Scientist: Which surface of human GADD45 gamma does this nanobody cover? Here are the sequences.

Target: MTLEEVRGQDTVPESTARMQGAGKALHELLLSAQRQGCLTAGVYESAKVLNVDPDNVTFCVLAAGEEDEGDIALQIHFTLIQAFCCENDIDIVRVGDVQRLAAIVGAGEEAGAPGDLHCILISNPNEDAWKDPALEKLSLFCEESRSVNDWVPSITLPE

Starting nanobody: EVQLVESGGRLVRTGGSLRLSCAASGFTFSNYPFGWFRQAPGKEREVVAAIHSNESITWHADFVKGRFTISRDNAKNTVYLQMNSLKPEDTAVYYCAAVPEEYRSSSDGNLYWGQGTQVTVSS

Computed backbone of the complex, before any changes:
């Protein structure tokens, strides 16, 4: 972000509005993907999907909070997933609020078998392009982020 | 039953090159991602490079980018680290690690580690 972007005179600076819009879009995409059965959760499950059918993956979310600092296995998984997504033109973001993410996607988790939400993939169920307005907005957000060398931008999910 | 054996570490001059090998056995090699790590005396172990089970997907730490290249040969069950333009600060014990397919909850003790191979870069 440049200094001129923070000088906005309206109630919400451009950079804040951009972040809030991305957060809303991600929230909507997660709900839509979950409803359509197009959501893969878990670092291990996501790595398997990327290895077998990467062309059908349209978006990736990496989630980690302060409790995940020092987790070397998670770090390696994140590093490889990020490299994979960047090389295969899969838009990818990070989220710091794992609990909020769990509230959005984990409402139906099985008793005694809590899911791993450190990585979430969103897939297109057919080979034709999936035309989700939230996905289009997030794709633009990621493109804009890459233009300033932010290859895995952070998104704050709405409360 | 899982075994990782590093080899190829030795003394080399600054600017030299070295290739490390990690021979793996006791599991289905092609299903696992791998990493190279290093630990200099008195320092914490740090990740140097990683490679996905899809061998075209790699990552390299910034301090080795452009100088080190990780690769794998699934036919030989071997992971490699090609090290070029070596510097004295690259002196360390280098470790190969396999990332378990089914593990999800804790980082400590969850990787399969080799015994390490010593690389020493002289001035």
């Amino acid at each position: 972000m440049t200094l001129e972007e923070v000088r906005g005179q309206d109630t919400v600076p451009e950079s804040t509005a951009r972040m809030q819009g991305a957060g809303k879009a991600l929230h909507e995409l997660l709900l839509s993907a979950q409803r359509q059965g197009c959501l893969t959760a878990g670092v291990y499950e996501s790595a398997k999907v990327l290895n077998v059918d990467p062309d059908n993956v349209t978006f990736c979310v990496l989630a980690a909070g302060e409790e995940d600092e020092g987790d070397i296995a998670l770090q390696i998984h994140f590093t490889l997933i990020q490299a994979f997504c960047c090389e295969n033109d899969i838009d990818i973001v990070r989220v710091g609020d794992v609990q909020r993410l769990a509230a959005i996607v984990g409402a139906g988790e099985e008793a005694g078998a809590p899911g791993d939400l450190h990585c979430i993939l969103i897939s297109n169920p057919n080979e034709d392009a999936w035309k989700d307005p939230a996905l289009e907005k997030l794709s633009l957000f990621c493109e804009e982020s890459r233009s300033v060398n932010d290859w895995v931008p952070s998104i704050t999910l709405p409360e | 039953e899982v075994q990782l054996v590093e080899s190829g570490g030795r003394l080399v001059r600054t600017g030299g090159s070295l290739r490390l090998s990690c021979a793996a056995s006791g599991f289905t090699f092609s299903n696992y991602p791998f990493g190279w790590f290093r630990q200099a005396p008195g320092k914490e172990r740090e990740v140097v490079a990683a490679i996905h089970s899809n061998e075209s997907i790699t990552w390299h730490a910034d301090f080795v980018k452009g100088r080190f290249t990780i690769s794998r040969d699934n036919a030989k069950n071997t992971v490699y680290l090609q090290m070029n333009s070596l510097k004295p600060e690259d002196t360390a014990v280098y470790y190969c690690a396999a990332v378990p397919e089914e593990y999800r909850s804790s980082s400590d003790g969850n990787l399969y580690w080799g015994q390490g191979t010593q690389v020493t870069v002289s001035s």

Colleague: A mostly helical patch. Target Ile72, Ile76, Leu80 and Phe84 form a hydrophobic ridge, with Tyr44 and Asn51 alongside. Numbering runs sequentially along each chain, without an antibody scheme. All structures and binding outcomes here are computed rather than measured.

Scientist: The first step mutates binder Leu111 to Trp, in CDR3. What happens?

Colleague: It ranks far lower. Leucine rests against target Ile72 and Ala73, whereas the tryptophan version cannot be placed reliably. The double ring may be too large here.

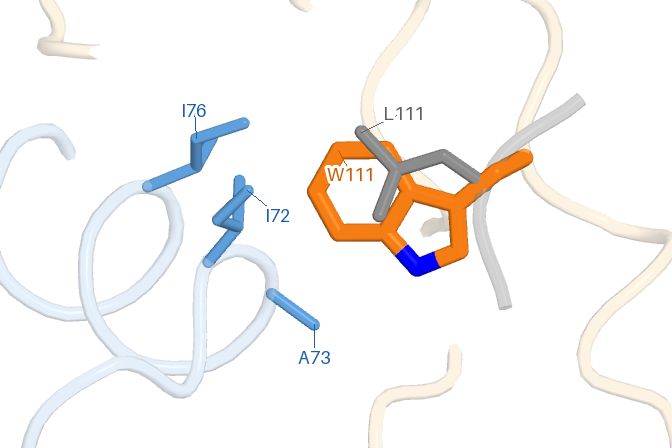
Leu111 to Trp, with the old side chain gray, the new one orange, and target Ile72, Ala73 and Ile76 blue. The close-ups each come from a single predicted structure, whose polar contacts are dashed; the discussion ignores those that don't recur across predictions.

Scientist: What about Ser53 to Trp in CDR2, with Arg104 to Lys in CDR3?

Colleague: The pair ranks about level with the baseline, our best design so far. Serine grazes target Asn51, while tryptophan lies against Tyr44, Ala47 and Asn51. Neither residue at 104 holds a steady contact. The extra coverage brings no net gain, so neither mutation is kept.

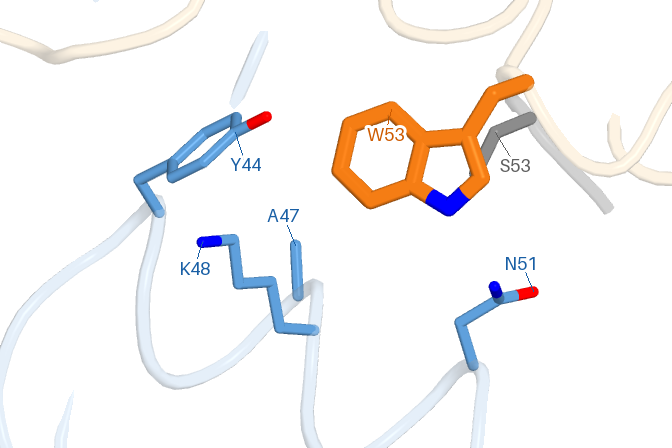
Ser53 to Trp, with target Tyr44, Ala47, Lys48 and Asn51.

Scientist: And Asn54 to Val, in CDR2?

Colleague: The ranking hardly moves, and the baseline stays. Asparagine skims target Asn51 and Phe84; valine settles against Lys48 and Asn51. The binder shifts, gaining contacts through Pro33 and His52 but losing those of framework Phe37 and Val47 with the ridge. These changes may cancel.

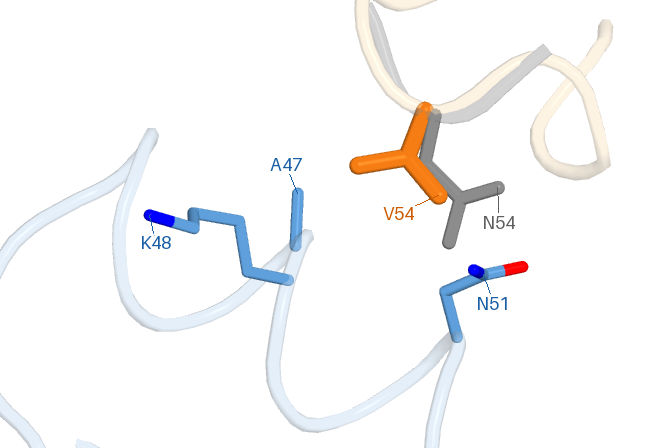
Asn54 to Val near target Lys48 and Asn51, with the old binder overlaid on the new pose.

Scientist: Suppose we pair Ser53 to Arg with Arg104 to Tyr?

Colleague: That ranks lower. Arg53 only brushes target Tyr44 and Asn51. Tyr104, unlike the arginine it replaces, reaches target Val43, Leu74, His77 and Asp116, and hydrogen-bonds to the Leu74 backbone. These gains don't explain the drop, and neither mutation can be singled out.

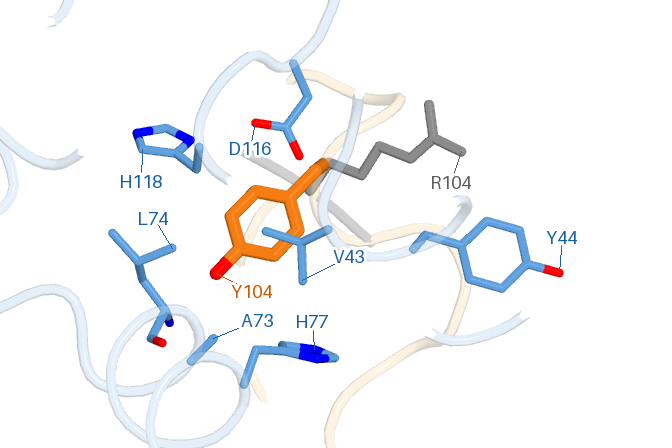
Arg104 to Tyr, with target Val43, Leu74, His77 and Asp116.

Scientist: How does His52 to Thr fare, in CDR2?

Colleague: It ranks higher and becomes the baseline. Histidine touches target Asn51 and Leu80, while threonine keeps only Leu80. A small, branched side chain plausibly fits beside that leucine more comfortably than a ring.

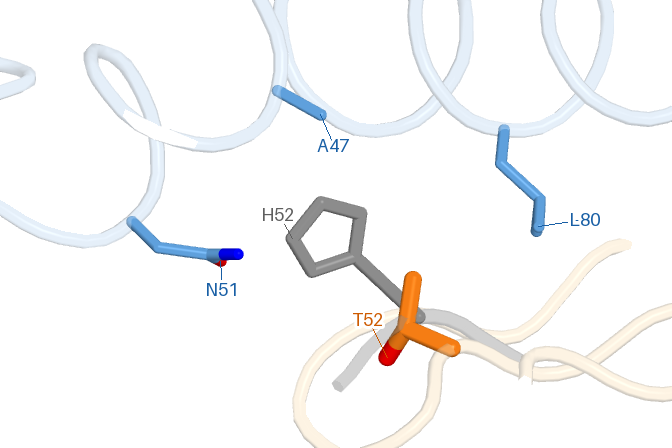
His52 to Thr, with target Ala47, Asn51 and Leu80.

Scientist: With Thr52 in place, what does nearby Ala50 to Met do?

Colleague: The design ranks far lower. Alanine meets target Leu80, and methionine extends to Ile76 and Thr79 as well. Hydrogen bonds appear elsewhere, but binder Phe37, Val47 and Ile57 lose contact with target Ile72, Ile76 and Ala83, respectively. The longer side chain may prop the binder away from the helix.

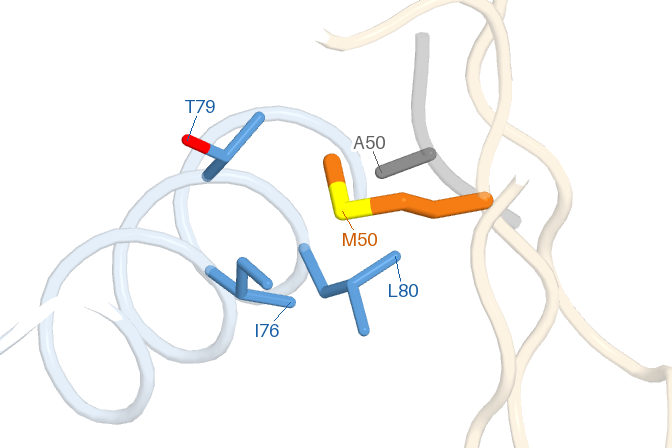
Ala50 to Met, with target Ile76, Thr79 and Leu80.

Scientist: What comes of reverting Thr52 to His, together with Ser105 to Pro in CDR3?

Colleague: Roughly a tie, so the baseline stands. Either residue at 52 touches target Leu80. Ser105 only skirts target Asp68, Asp71 and His118, whereas proline sits against His118. Since histidine alone ranks below threonine, proline may be making up the difference.

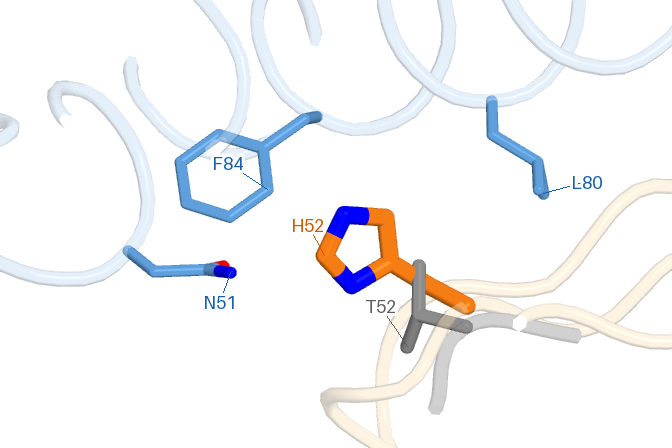
Thr52 to His, with target Asn51, Leu80 and Phe84.

Scientist: And Thr52 to Trp plus Ile57 to Phe, both in CDR2?

Colleague: Together they rank lower. Tryptophan spreads beyond target Leu80 to Leu50, Asn51, Ile81 and Phe84, while phenylalanine keeps isoleucine's partners, Ala83, Phe84 and Glu87. Meanwhile CDR3 loses contacts with target Val43, Tyr44 and His77. Bulk in one loop may unseat the other, though the mutations' effects aren't separated.

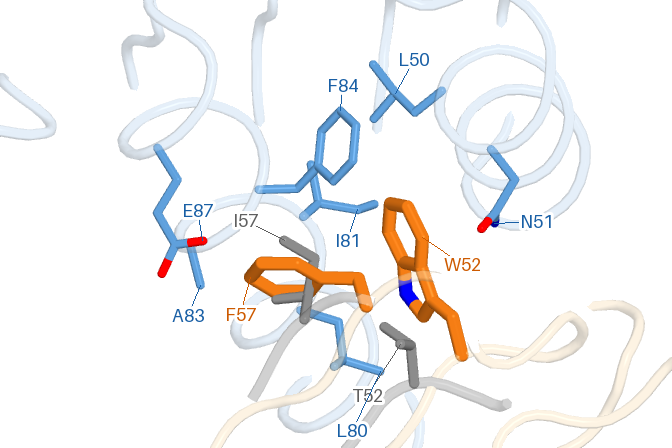
Thr52 to Trp and Ile57 to Phe, with target Asn51, Leu80, Ala83, Phe84 and Glu87.

Scientist: Where does Tyr103 to Leu, in CDR3, rank?

Colleague: Far lower. Tyrosine nestles among target Val43, Ala73, Leu74, His77, Asp116 and His118, and hydrogen-bonds to Asp71. With leucine, no trustworthy arrangement emerges. This partly polar site probably suits a broad ring tipped with a hydroxyl, and leucine offers neither.

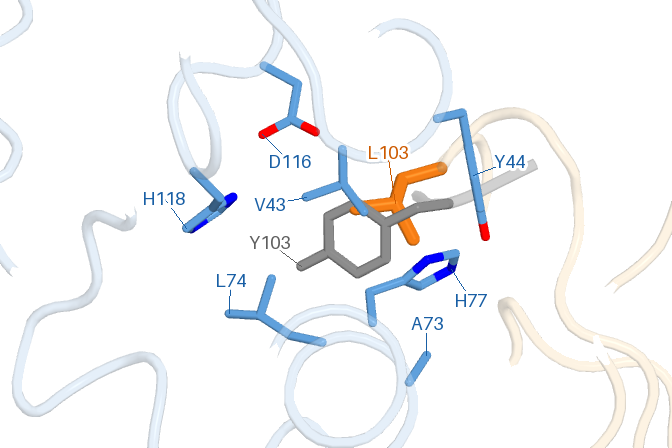
Tyr103 to Leu, with target Val43, Leu74, His77, Asp116 and His118.

Scientist: What about Thr52 to Tyr on its own?

Colleague: This step ranks lower. Tyrosine keeps target Leu80 and adds Ala47 and Phe84. Despite some gains elsewhere, binder Ile57 loses target Glu87, Val99 loses Ala73, and Glu102 loses Tyr44. Taken with histidine and tryptophan, this suggests that rings fit position 52 less well than threonine.

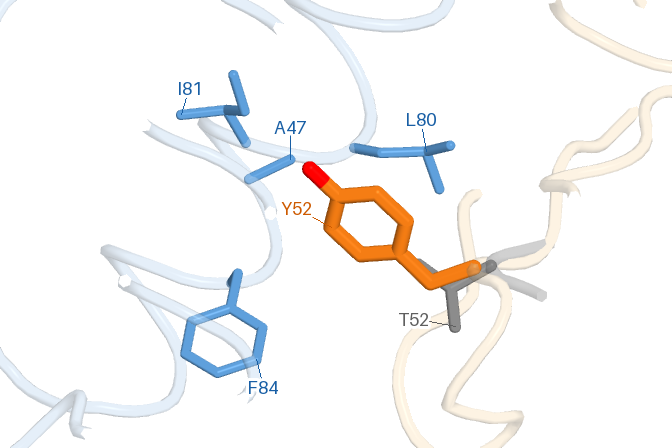
Thr52 to Tyr, with target Ala47, Leu80 and Phe84.

Scientist: Now take Pro100 to Thr with Ser105 to Pro, both in CDR3.

Colleague: That combination ranks far higher, and both mutations join the baseline. Pro100 has only a glancing contact with target His77, but the Thr100 backbone hydrogen-bonds to it. Pro105 replaces serine's faint contacts by leaning on target Asp116 and His118. Removing one proline frees a backbone NH, while adding the other may steady the loop. The large gain belongs to the pair.

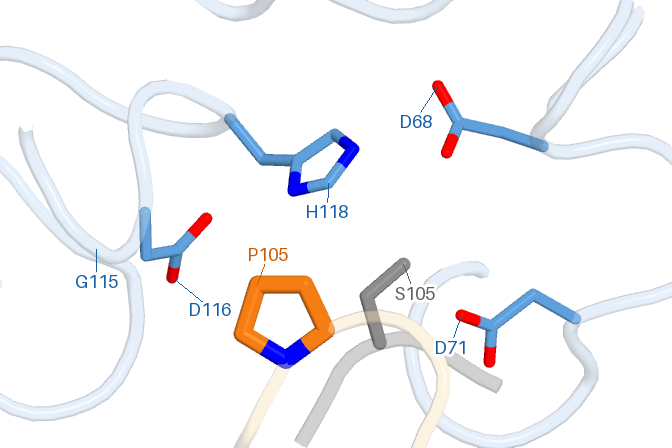
Ser105 to Pro, with target Asp68, Asp71, Asp116 and His118.

Scientist: In the same loop, how does Glu102 to Pro do?

Colleague: It ranks far lower than the new baseline. Glutamate lies against target Tyr44, and with proline the binder's placement becomes uncertain. Proline's restricted backbone might distort the loop just before binder Tyr103.

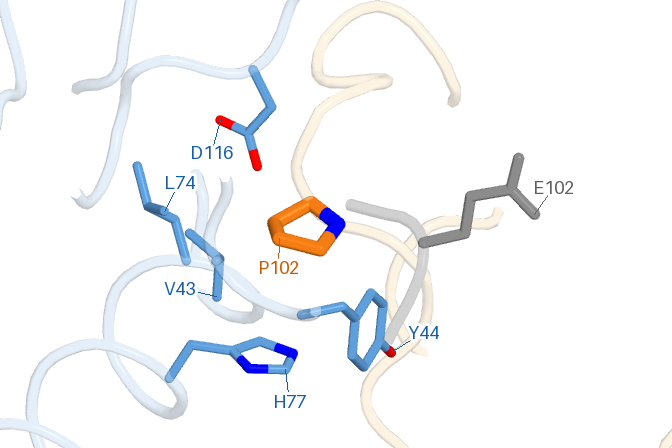
Glu102 to Pro near target Val43, Tyr44 and His77, with the old binder overlaid on the new pose.

Scientist: And Ile57 to Trp combined with Glu102 to Val?

Colleague: Far lower in rank as well. Tryptophan retains target Phe84 but trades Ala83 and Glu87 for Leu80, hydrogen-bonding to its backbone. Valine still touches target Tyr44. The cost could come from bulk at 57, or from lost charge and added branching at 102; the contacts don't settle it.

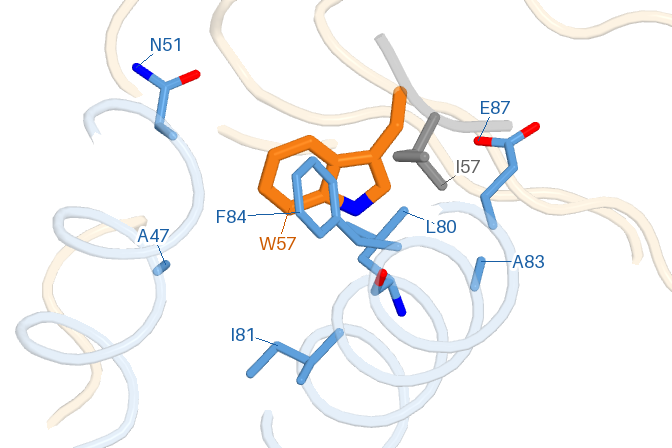
Ile57 to Trp, with target Leu80, Ala83, Phe84 and Glu87.

Scientist: What follows from Val99 to Tyr, in CDR3?

Colleague: A far lower ranking. Valine fits against target Ala73, Ile76 and His77, while the tyrosine variant yields no dependable model of the complex. There is probably too little room for a ring so close to the helix.

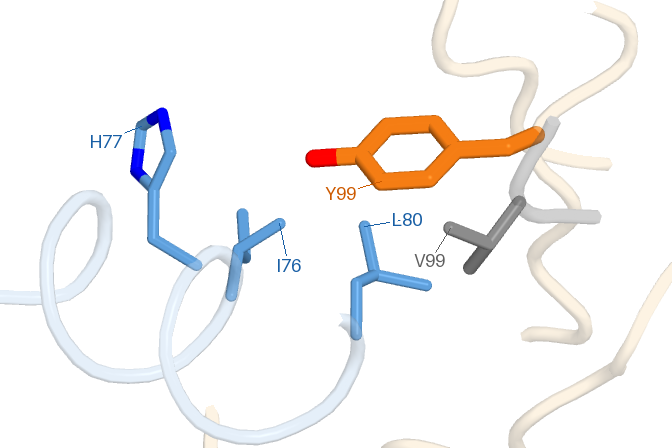
Val99 to Tyr near target Ile76, His77 and Leu80, with the old binder overlaid on the new pose.

Scientist: And Pro33 to His, in CDR1?

Colleague: This mutation ranks higher and is kept. In the baseline, proline only grazes target His77 and Leu80. Histidine rests against Leu80, although binder Ala50 loses target Ile76. The flat ring may cover the leucine more fully.

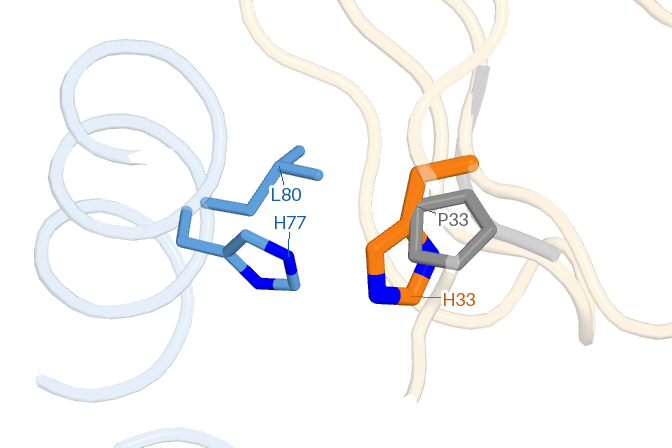
Pro33 to His, with target His77 and Leu80.

Scientist: Which design is best overall?

Colleague: The one carrying Pro33 to His, His52 to Thr, Pro100 to Thr and Ser105 to Pro. It ranks far higher than the start, and its interface is predicted with confidence.

Final nanobody: EVQLVESGGRLVRTGGSLRLSCAASGFTFSNYHFGWFRQAPGKEREVVAAITSNESITWHADFVKGRFTISRDNAKNTVYLQMNSLKPEDTAVYYCAAVTEEYRPSSDGNLYWGQGTQVTVSS

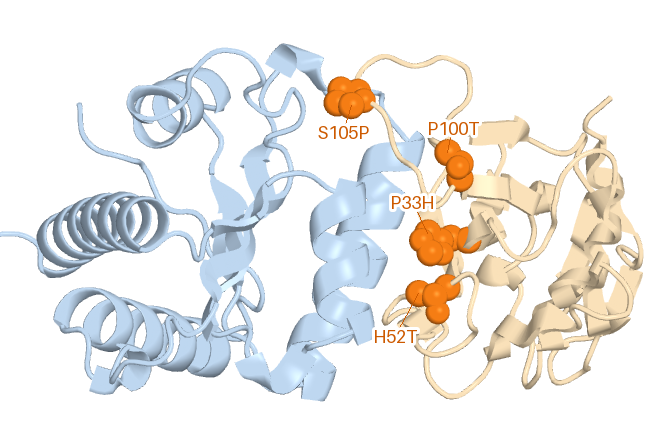
The final complex, with the target pale blue, the binder pale orange, and side chains that differ from the start as orange spheres.

Scientist: So what does this target want from a binder?

Colleague: The predictions favor a close fit along the hydrophobic ridge. Around target Leu80, that means a histidine ring at binder position 33 and small side chains at 50 and 52. Hydrophobic binder residues cover the rest: Phe37, Leu111 and Trp113 meet target Ile72, compact Val99 meets Ile76, and Trp59 and Ile57 span Thr79 to Glu87.

Beside the ridge, they favor a CDR3 with aromatic Tyr103 hydrogen-bonded to target Asp71, Glu102 against Tyr44, and the pairing of Thr100, whose backbone bonds to His77, with Pro105 against Asp116 and His118.

They disfavor enlarging binder positions 50, 99 and 111, rings at 52, proline at 102 and leucine at 103. Extra contacts alone are a poor guide to predicted binding, since several larger side chains touch more of the target in designs that rank no higher.